User: The target is a GAF domain-containing protein from Bacillaceae: MTISTDLASIHILSSVYQSNNISEICLKTVKTLCEKVDYINWAGIYLHENEETRLHASAGDGENMQSQLAFPIKNRNEEIGVLVVKSRQWIVFDVTDVSTLETVAFELGELCT
The starting design is an 82-residue minibinder: QSAEEIFERAKEAMREFARELGNARVRVYEEGNPERPALLLVLTTDNGARLFYVDSDGVVLDKETGRYYSSIEELLEELRSQ

The predicted pose of the binder on its target:
């Protein structure tokens, strides 16, 4: 049932080590989540810029969502963006999903130094 | 009782329980959608992390066991008895 969040994490980390482009990493991240985790139907990364939050990268289809989680992306203890995942299934996320996504958000924040 | 009041009560009750344990943390996430809001509580102890969902009626689901409780207080009574 629950995926392969470990596998998704490996693909994301591999992408990080092979790219210096934060936009490419963000896009790869949201695409990998939607491709590897069958109950993640949409994923997006928002970045805070000039007092404004804008959708920077996304994947999947955002219609008819029943649940979502948002994970702050932080650099030096300052929120610089948000990783959002959505599902068409009600209350589908488990503790492994939360832990893995927290880690992904943490790593994204470290890249934005 | 509004969903906001239910969620605030659930957050406070779980944080108090974590303080009683002494070596525990609570993380809180807003879940669901505007028509069916929910609160996700993650309690981390020396034994690992556990995830509980609270719906807008105050019903609590323990994701590990699949058990439902009519309130956060009922869940905590069970956890204290273990």
């Amino acid at each position: 049932m629950t995926i392969s969040t470990d596998l998704a994490s490996i693909h994301i980390l591999s992408s990080v080590y092979q790219s210096n482009n934060i936009s490419e990493i963000c896009l790869k991240t949201v695409k990998t989540l939607c491709e590897k985790v069958d109950y993640i139907n949409w994923a997006g990364i928002y970045l805070h810029e000039n007092e404004e939050t804008r959708l920077h990268a996304s994947a999947g289809d955002g219609e008819n969502m029943q649940s979502q989680l948002a994970f702050p992306i932080k650099n030096r203890n300052e929120e610089i963006g948000v990783l959002v995942v959505k599902s068409r299934q009600w209350i589908v996320f488990d503790v492994t999903d939360v832990s893995t996504l927290e880690t992904v958000a943490f790593e994204l924040g470290e890249l934005c130094t | 009782q509004s969903a906001e009041e239910i969620f605030e009560r659930a957050k406070e009750a779980m944080r108090e329980f974590a303080r009683e344990l002494g070596n525990a943390r609570v993380r809180v996430y807003e879940e669901g959608n505007p028509e069916r809001p929910a609160l996700l509580l993650v309690l981390t102890t020396d034994n690992g992390a556990r995830l509980f969902y609270v719906d807008s009626d105050g019903v609590v689901l323990d994701k590990e066991t699949g058990r439902y409780y009519s309130s956060i207080e009922e869940l905590l009574e069970e956890l204290r008895s273990q």
How does it sit on the target?

Reply: Every structure and binding outcome here is a prediction from a modeled interface, with nothing measured. The binder presents a sheet. On its first strand, R27 forms a salt bridge with target E102, while Y29 hydrogen-bonds to that same glutamate and nestles among target L69, F71 and V98. Binder E31 and L40 also meet target L69.

On the third strand, L51 rests against target D94 and V95, and Y53 lies against target I91 while hydrogen-bonding to the backbone of F93. From the binder's loops, N33 reaches target Q66, R36 meets target W90, and K63 engages target I91 and D94.

User: What happens with R to F at binder position 36?

Reply: Predicted affinity decreases sharply. The loop arginine lies against target W90, whereas phenylalanine leaves the binder without a reliable placement. A flexible, polar side chain may suit this tryptophan's surroundings better than a purely hydrophobic ring.

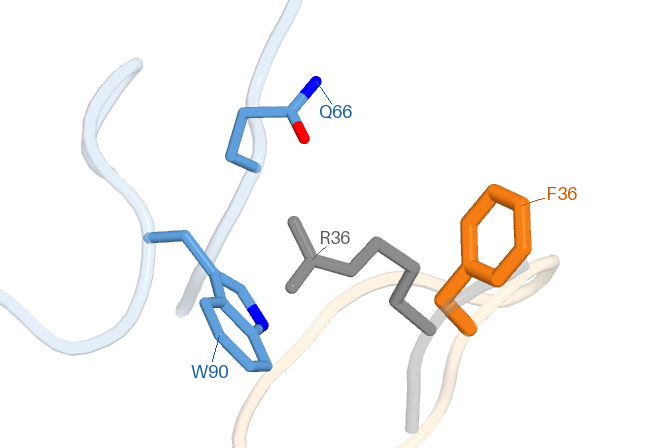
R to F at position 36, with the old side chain gray, the new one orange, and target Q66 and W90 blue. The close-ups each come from a single predicted structure, whose polar contacts are dashed; the description keeps to bonds found in a majority of the models.

User: And L to F at position 51?

Reply: This is predicted to be strongly deleterious. Leucine on the third strand fits against target D94 and V95, but no convincing complex emerges with phenylalanine, perhaps because the ring is too bulky.

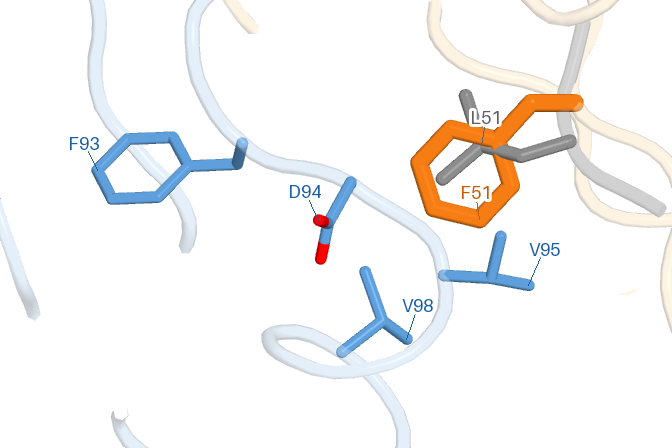
L to F at position 51, beside target F93, D94, V95 and V98.

User: What about E to Y at position 30?

Reply: Predicted binding is improved, and this design becomes the parent sequence, the base for further changes. Either residue only grazes target Q68 and L69 from the first strand. However, binder E31 trades its contact with target L69 for a hydrogen bond to the Q68 backbone, and the backbone of binder G32 bonds there too. The benefit may therefore come from repositioning the strand.

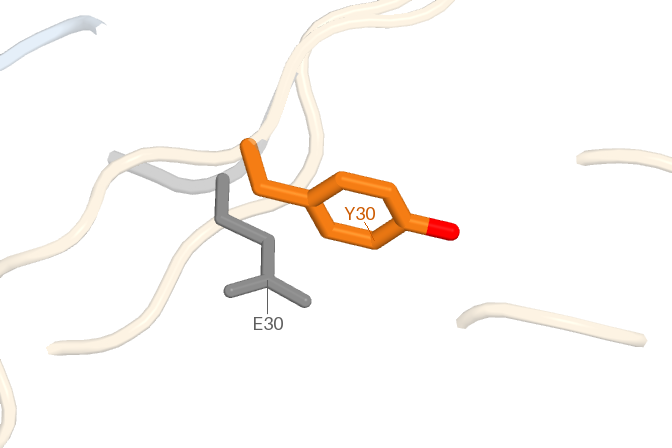
E to Y at position 30, with no target residue near enough to show.

User: How does Y to F at position 29 fare?

Reply: It is predicted to diminish binding greatly. In the parent sequence, this first-strand tyrosine touches target F71, V98 and E102 and hydrogen-bonds to the glutamate. Phenylalanine lacks only the hydroxyl, yet yields no dependable binding mode, suggesting that this bond matters.

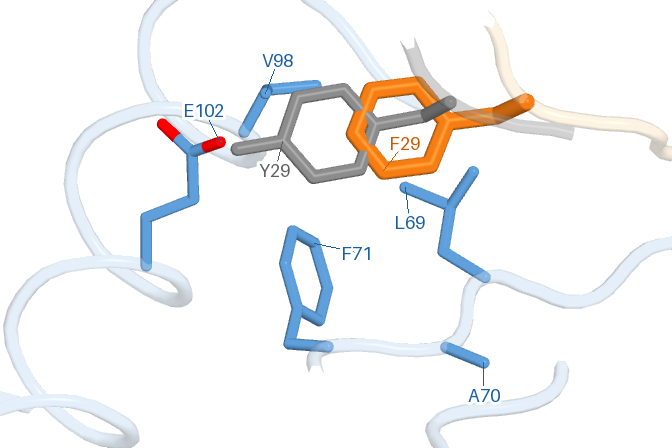
Y to F at position 29, among target L69, A70, F71, V98 and E102.

User: And Y to V at position 29?

Reply: Predicted affinity again decreases steeply, and the binder's placement is uncertain. Valine cannot supply the hydrogen bond to target E102 and is probably too short to replace the ring against F71 and V98.

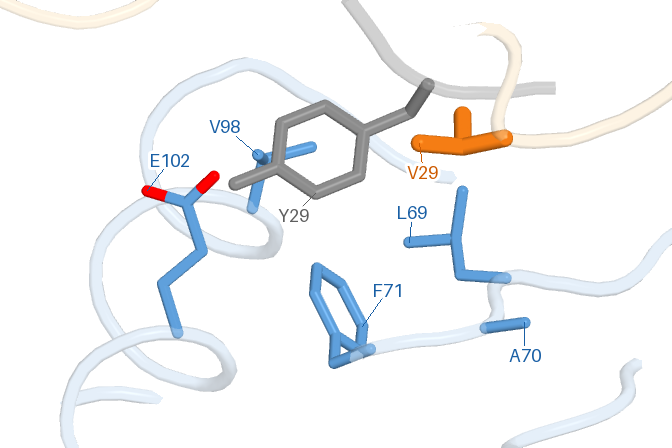
Y to V at position 29, among target L69, A70, F71, V98 and E102.

User: What does Y to F at position 53 do?

Reply: Predicted binding is greatly reduced. The third-strand ring still meets target I91, but its hydrogen bond to the F93 backbone disappears. Binder E31 also swaps its bond to target Q68 for contact with L69, and binder K63 leaves target D94. The hydroxyl seems to help align the wider interface.

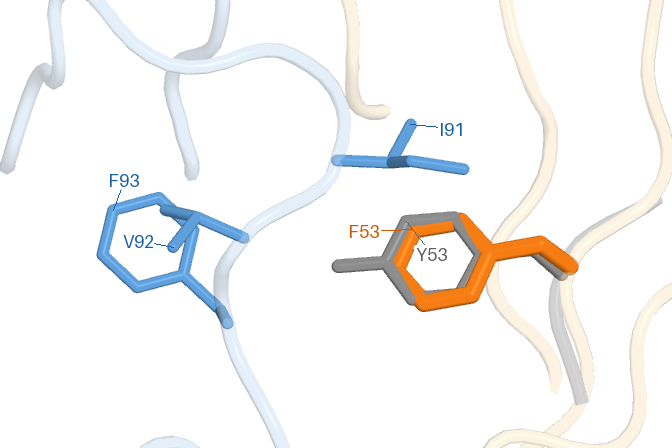
Y to F at position 53, beside target I91, V92 and F93.

User: Suppose a design combines Y to F at position 29 with L to I at positions 51 and 61?

Reply: The combination is predicted to be highly deleterious, and it gives no trustworthy complex. In the parent sequence, Y29 bonds to target E102, L51 meets target D94 and V95, and fourth-strand L61 brushes target I91. Losing the hydroxyl is costly alone, so the isoleucines cannot be judged.

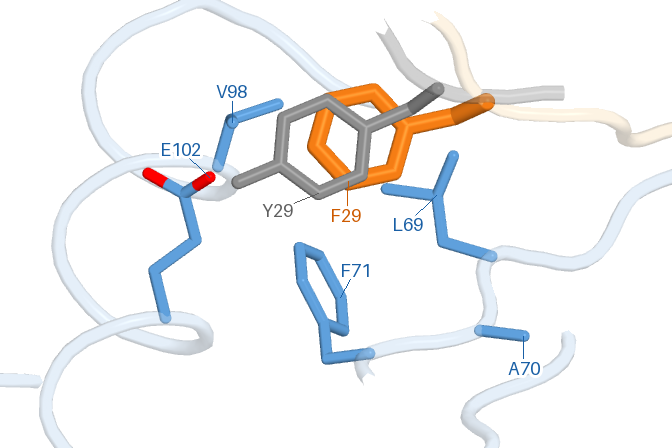
Y to F at position 29, with target L69, A70, F71, V98 and E102.

User: What about R to L at position 27?

Reply: Predicted affinity decreases markedly. The first-strand arginine pairs with the negative charge of target E102. Neutral leucine cannot, which plausibly explains why the binder finds no clear seat.

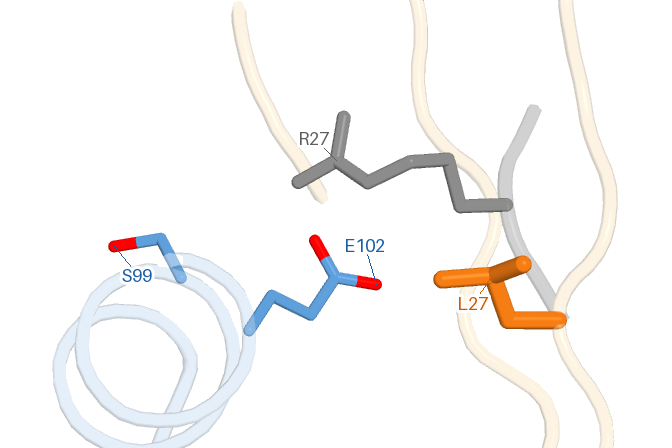
R to L at position 27, near target S99 and E102.

User: How about E to D at position 31, R to H at position 36 and R to G at position 50?

Reply: Predicted binding is reduced. On the first strand, D31 keeps the bond to the target Q68 backbone, bonds to S67 and touches L69. Binder H36 still meets target W90, while third-strand G50 loses a faint contact with target V95. Binder G32 loses its bond to target Q68, and binder K63 exchanges contact with target D94 for a bond to the V92 backbone. This design alone cannot assign the blame.

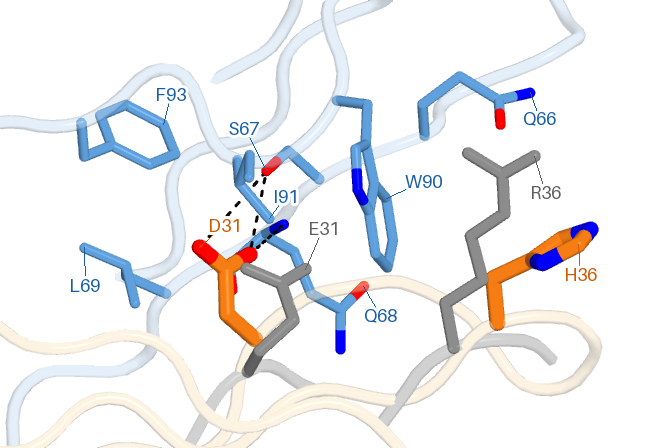
E to D at position 31 and R to H at position 36, with target Q66 through L69, W90, I91 and F93.

User: And Y to F at position 29, A to W at position 49 and Y to W at position 53?

Reply: Together they are predicted to diminish binding severely, with no credible bound arrangement. The hydroxyls that bond to target E102 and F93 both vanish. Tryptophan might also crowd the third strand, where A49 just skims target V95.

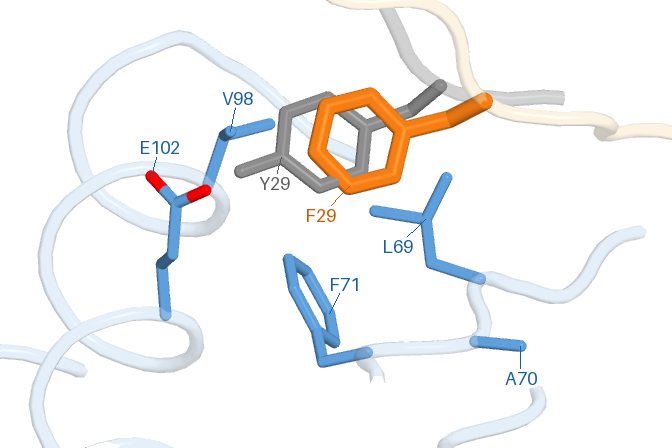
Y to F at position 29, near target L69, A70, F71, V98 and E102.

User: What follows from R to Y at positions 36 and 50, plus Y to H at position 53?

Reply: Predicted affinity decreases substantially. The original residues meet target W90, brush V95, and engage I91 and F93, respectively, but the new contacts are too uncertain to describe. Histidine may fall short of the target F93 backbone, though the effects are inseparable.

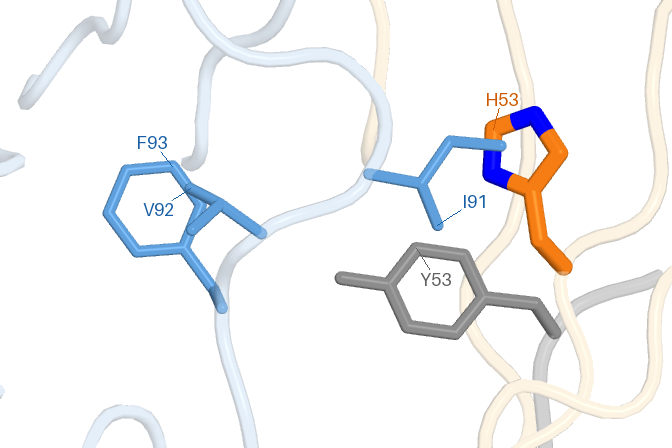
Y to H at position 53, beside target I91, V92 and F93.

User: What about E to D at position 31 alone?

Reply: This is predicted to boost binding and joins the parent sequence. The shorter side chain keeps the bond to the target Q68 backbone while shifting its packing from S67 and Q68 to L69. Binder G32 loses its bond, but R36 gains a backbone hydrogen bond with target W90, binder D55 meets that tryptophan, and binder L40 reaches target V98. Aspartate may allow closer seating. The earlier combination's predicted loss thus probably involves H36, G50 or both.

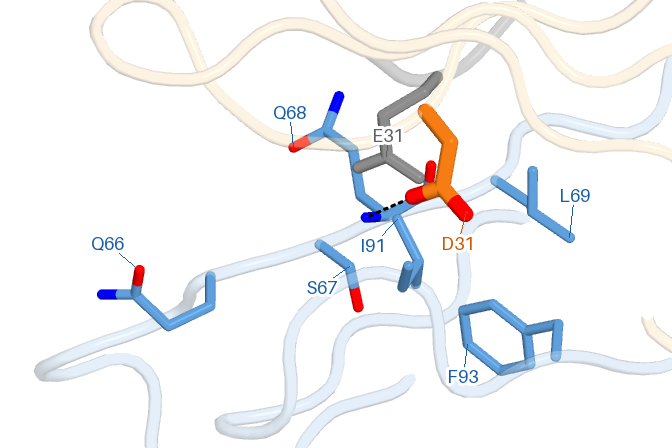
E to D at position 31, with target Q66 through L69, I91 and F93.

User: And D to K at position 46, A to S at position 49 and Y to E at position 68?

Reply: Predicted affinity increases, so all three carry forward. Binder positions 46, in a loop, and 68, on the fifth strand, make no lasting target contact before or after, and position 49 still only skims target V95. The contacts do not explain the gain.

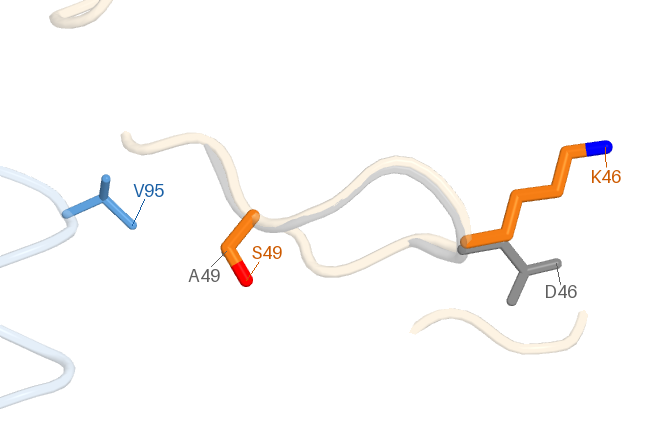
A to S at position 49 and D to K at position 46, with target V95.

User: How about R to Y at position 36, Y to L at position 53 and K to P at position 63?

Reply: Predicted binding is drastically reduced, and no reliable complex forms in the model. The replaced residues engage target W90, I91, F93 and D94, so one stretch of the target loses several partners at once. Proline could also distort the binder's loop.

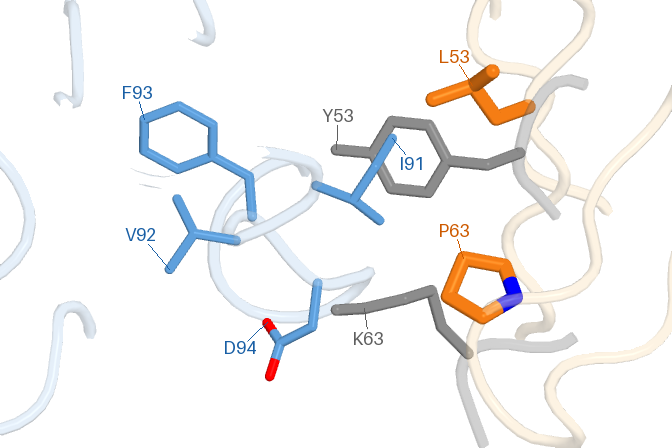
K to P at position 63 and Y to L at position 53, beside target I91 through D94.

User: And Y to L at position 53 alone?

Reply: It is predicted to be strongly deleterious. Like phenylalanine, leucine touches target I91 but cannot bond to the F93 backbone, again implicating the hydroxyl. Binder L40 and D55 also lose touch with target V98 and W90, respectively.

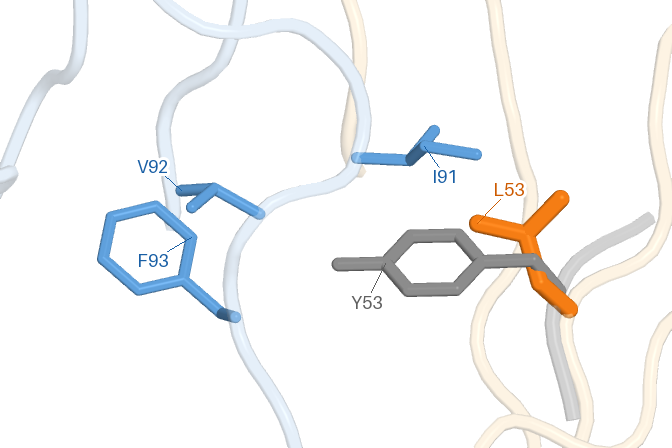
Y to L at position 53, beside target I91, V92 and F93.

User: What does V to R at position 59 do?

Reply: Predicted binding is essentially unchanged, and the parent sequence keeps valine. Neither residue consistently reaches the target from the fourth strand. Binder D55 loses contact with target W90, apparently at little cost.

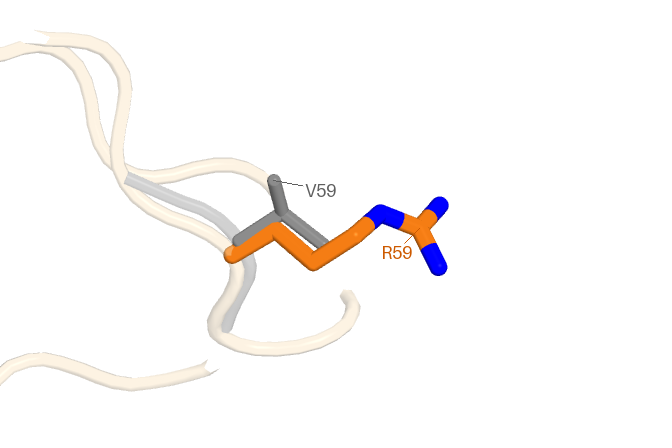
V to R at position 59, with no target residue near enough to show.

User: What about R to E at position 9, K to R at position 11 and L to A at position 40?

Reply: The set is predicted to be beneficial and enters the parent sequence. Positions 9 and 11, on the binder's first helix, stay out of the interface. On the second strand, alanine gives up leucine's contacts with target L69 and V98, while binder Y29 gains contact with target L69 and binder D31 bonds to target S67. The smaller residue may let its neighbors settle in, but its contribution is not isolated.

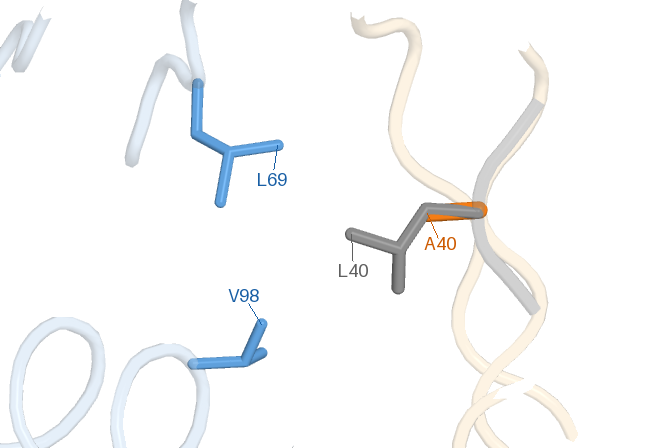
L to A at position 40, near target L69 and V98.

User: Which design is best overall?

Reply: That latest one, whose predicted binding is greatly improved over the start, with a confidently modeled interface. It carries E9, R11, Y30, D31, A40, K46, S49 and E68.
Its sequence is: QSAEEIFEEAREAMREFARELGNARVRVYYDGNPERPALALVLTTKNGSRLFYVDSDGVVLDKETGREYSSIEELLEELRSQ

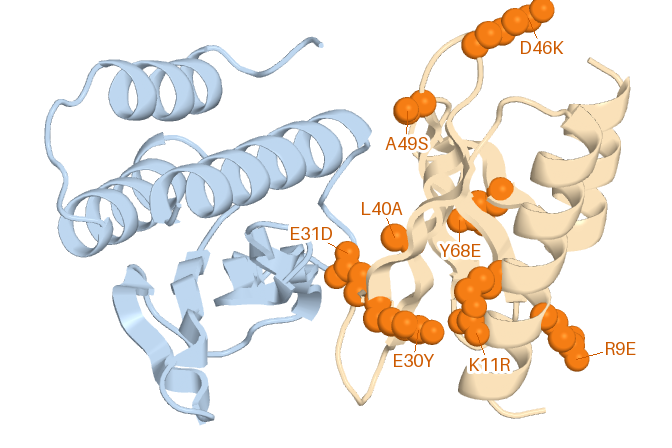
The final complex, with the target pale blue, the binder pale orange, and side chains differing from the start as orange spheres.

User: What does this target want from a binder?

Reply: The predictions favor a sheet combining hydrophobic contact with well-placed polar groups. Target E102 calls for positive R27 and the hydroxyl of Y29, whose ring covers target L69, F71 and V98. Binder Y53 similarly supplies a ring for target I91 and a hydroxyl for the F93 backbone. Short, polar D31 suits target S67 through L69, with binder Y30 apparently helping indirectly. Binder R36 suits target W90, and moderately sized L51 suits target D94 and V95. Binder N33 and K63 add hydrogen bonds, though neither is varied alone.

The predictions argue against removing the hydroxyl at binder position 29 or 53, putting leucine in place of the charge at 27, or introducing phenylalanine at 36 or 51.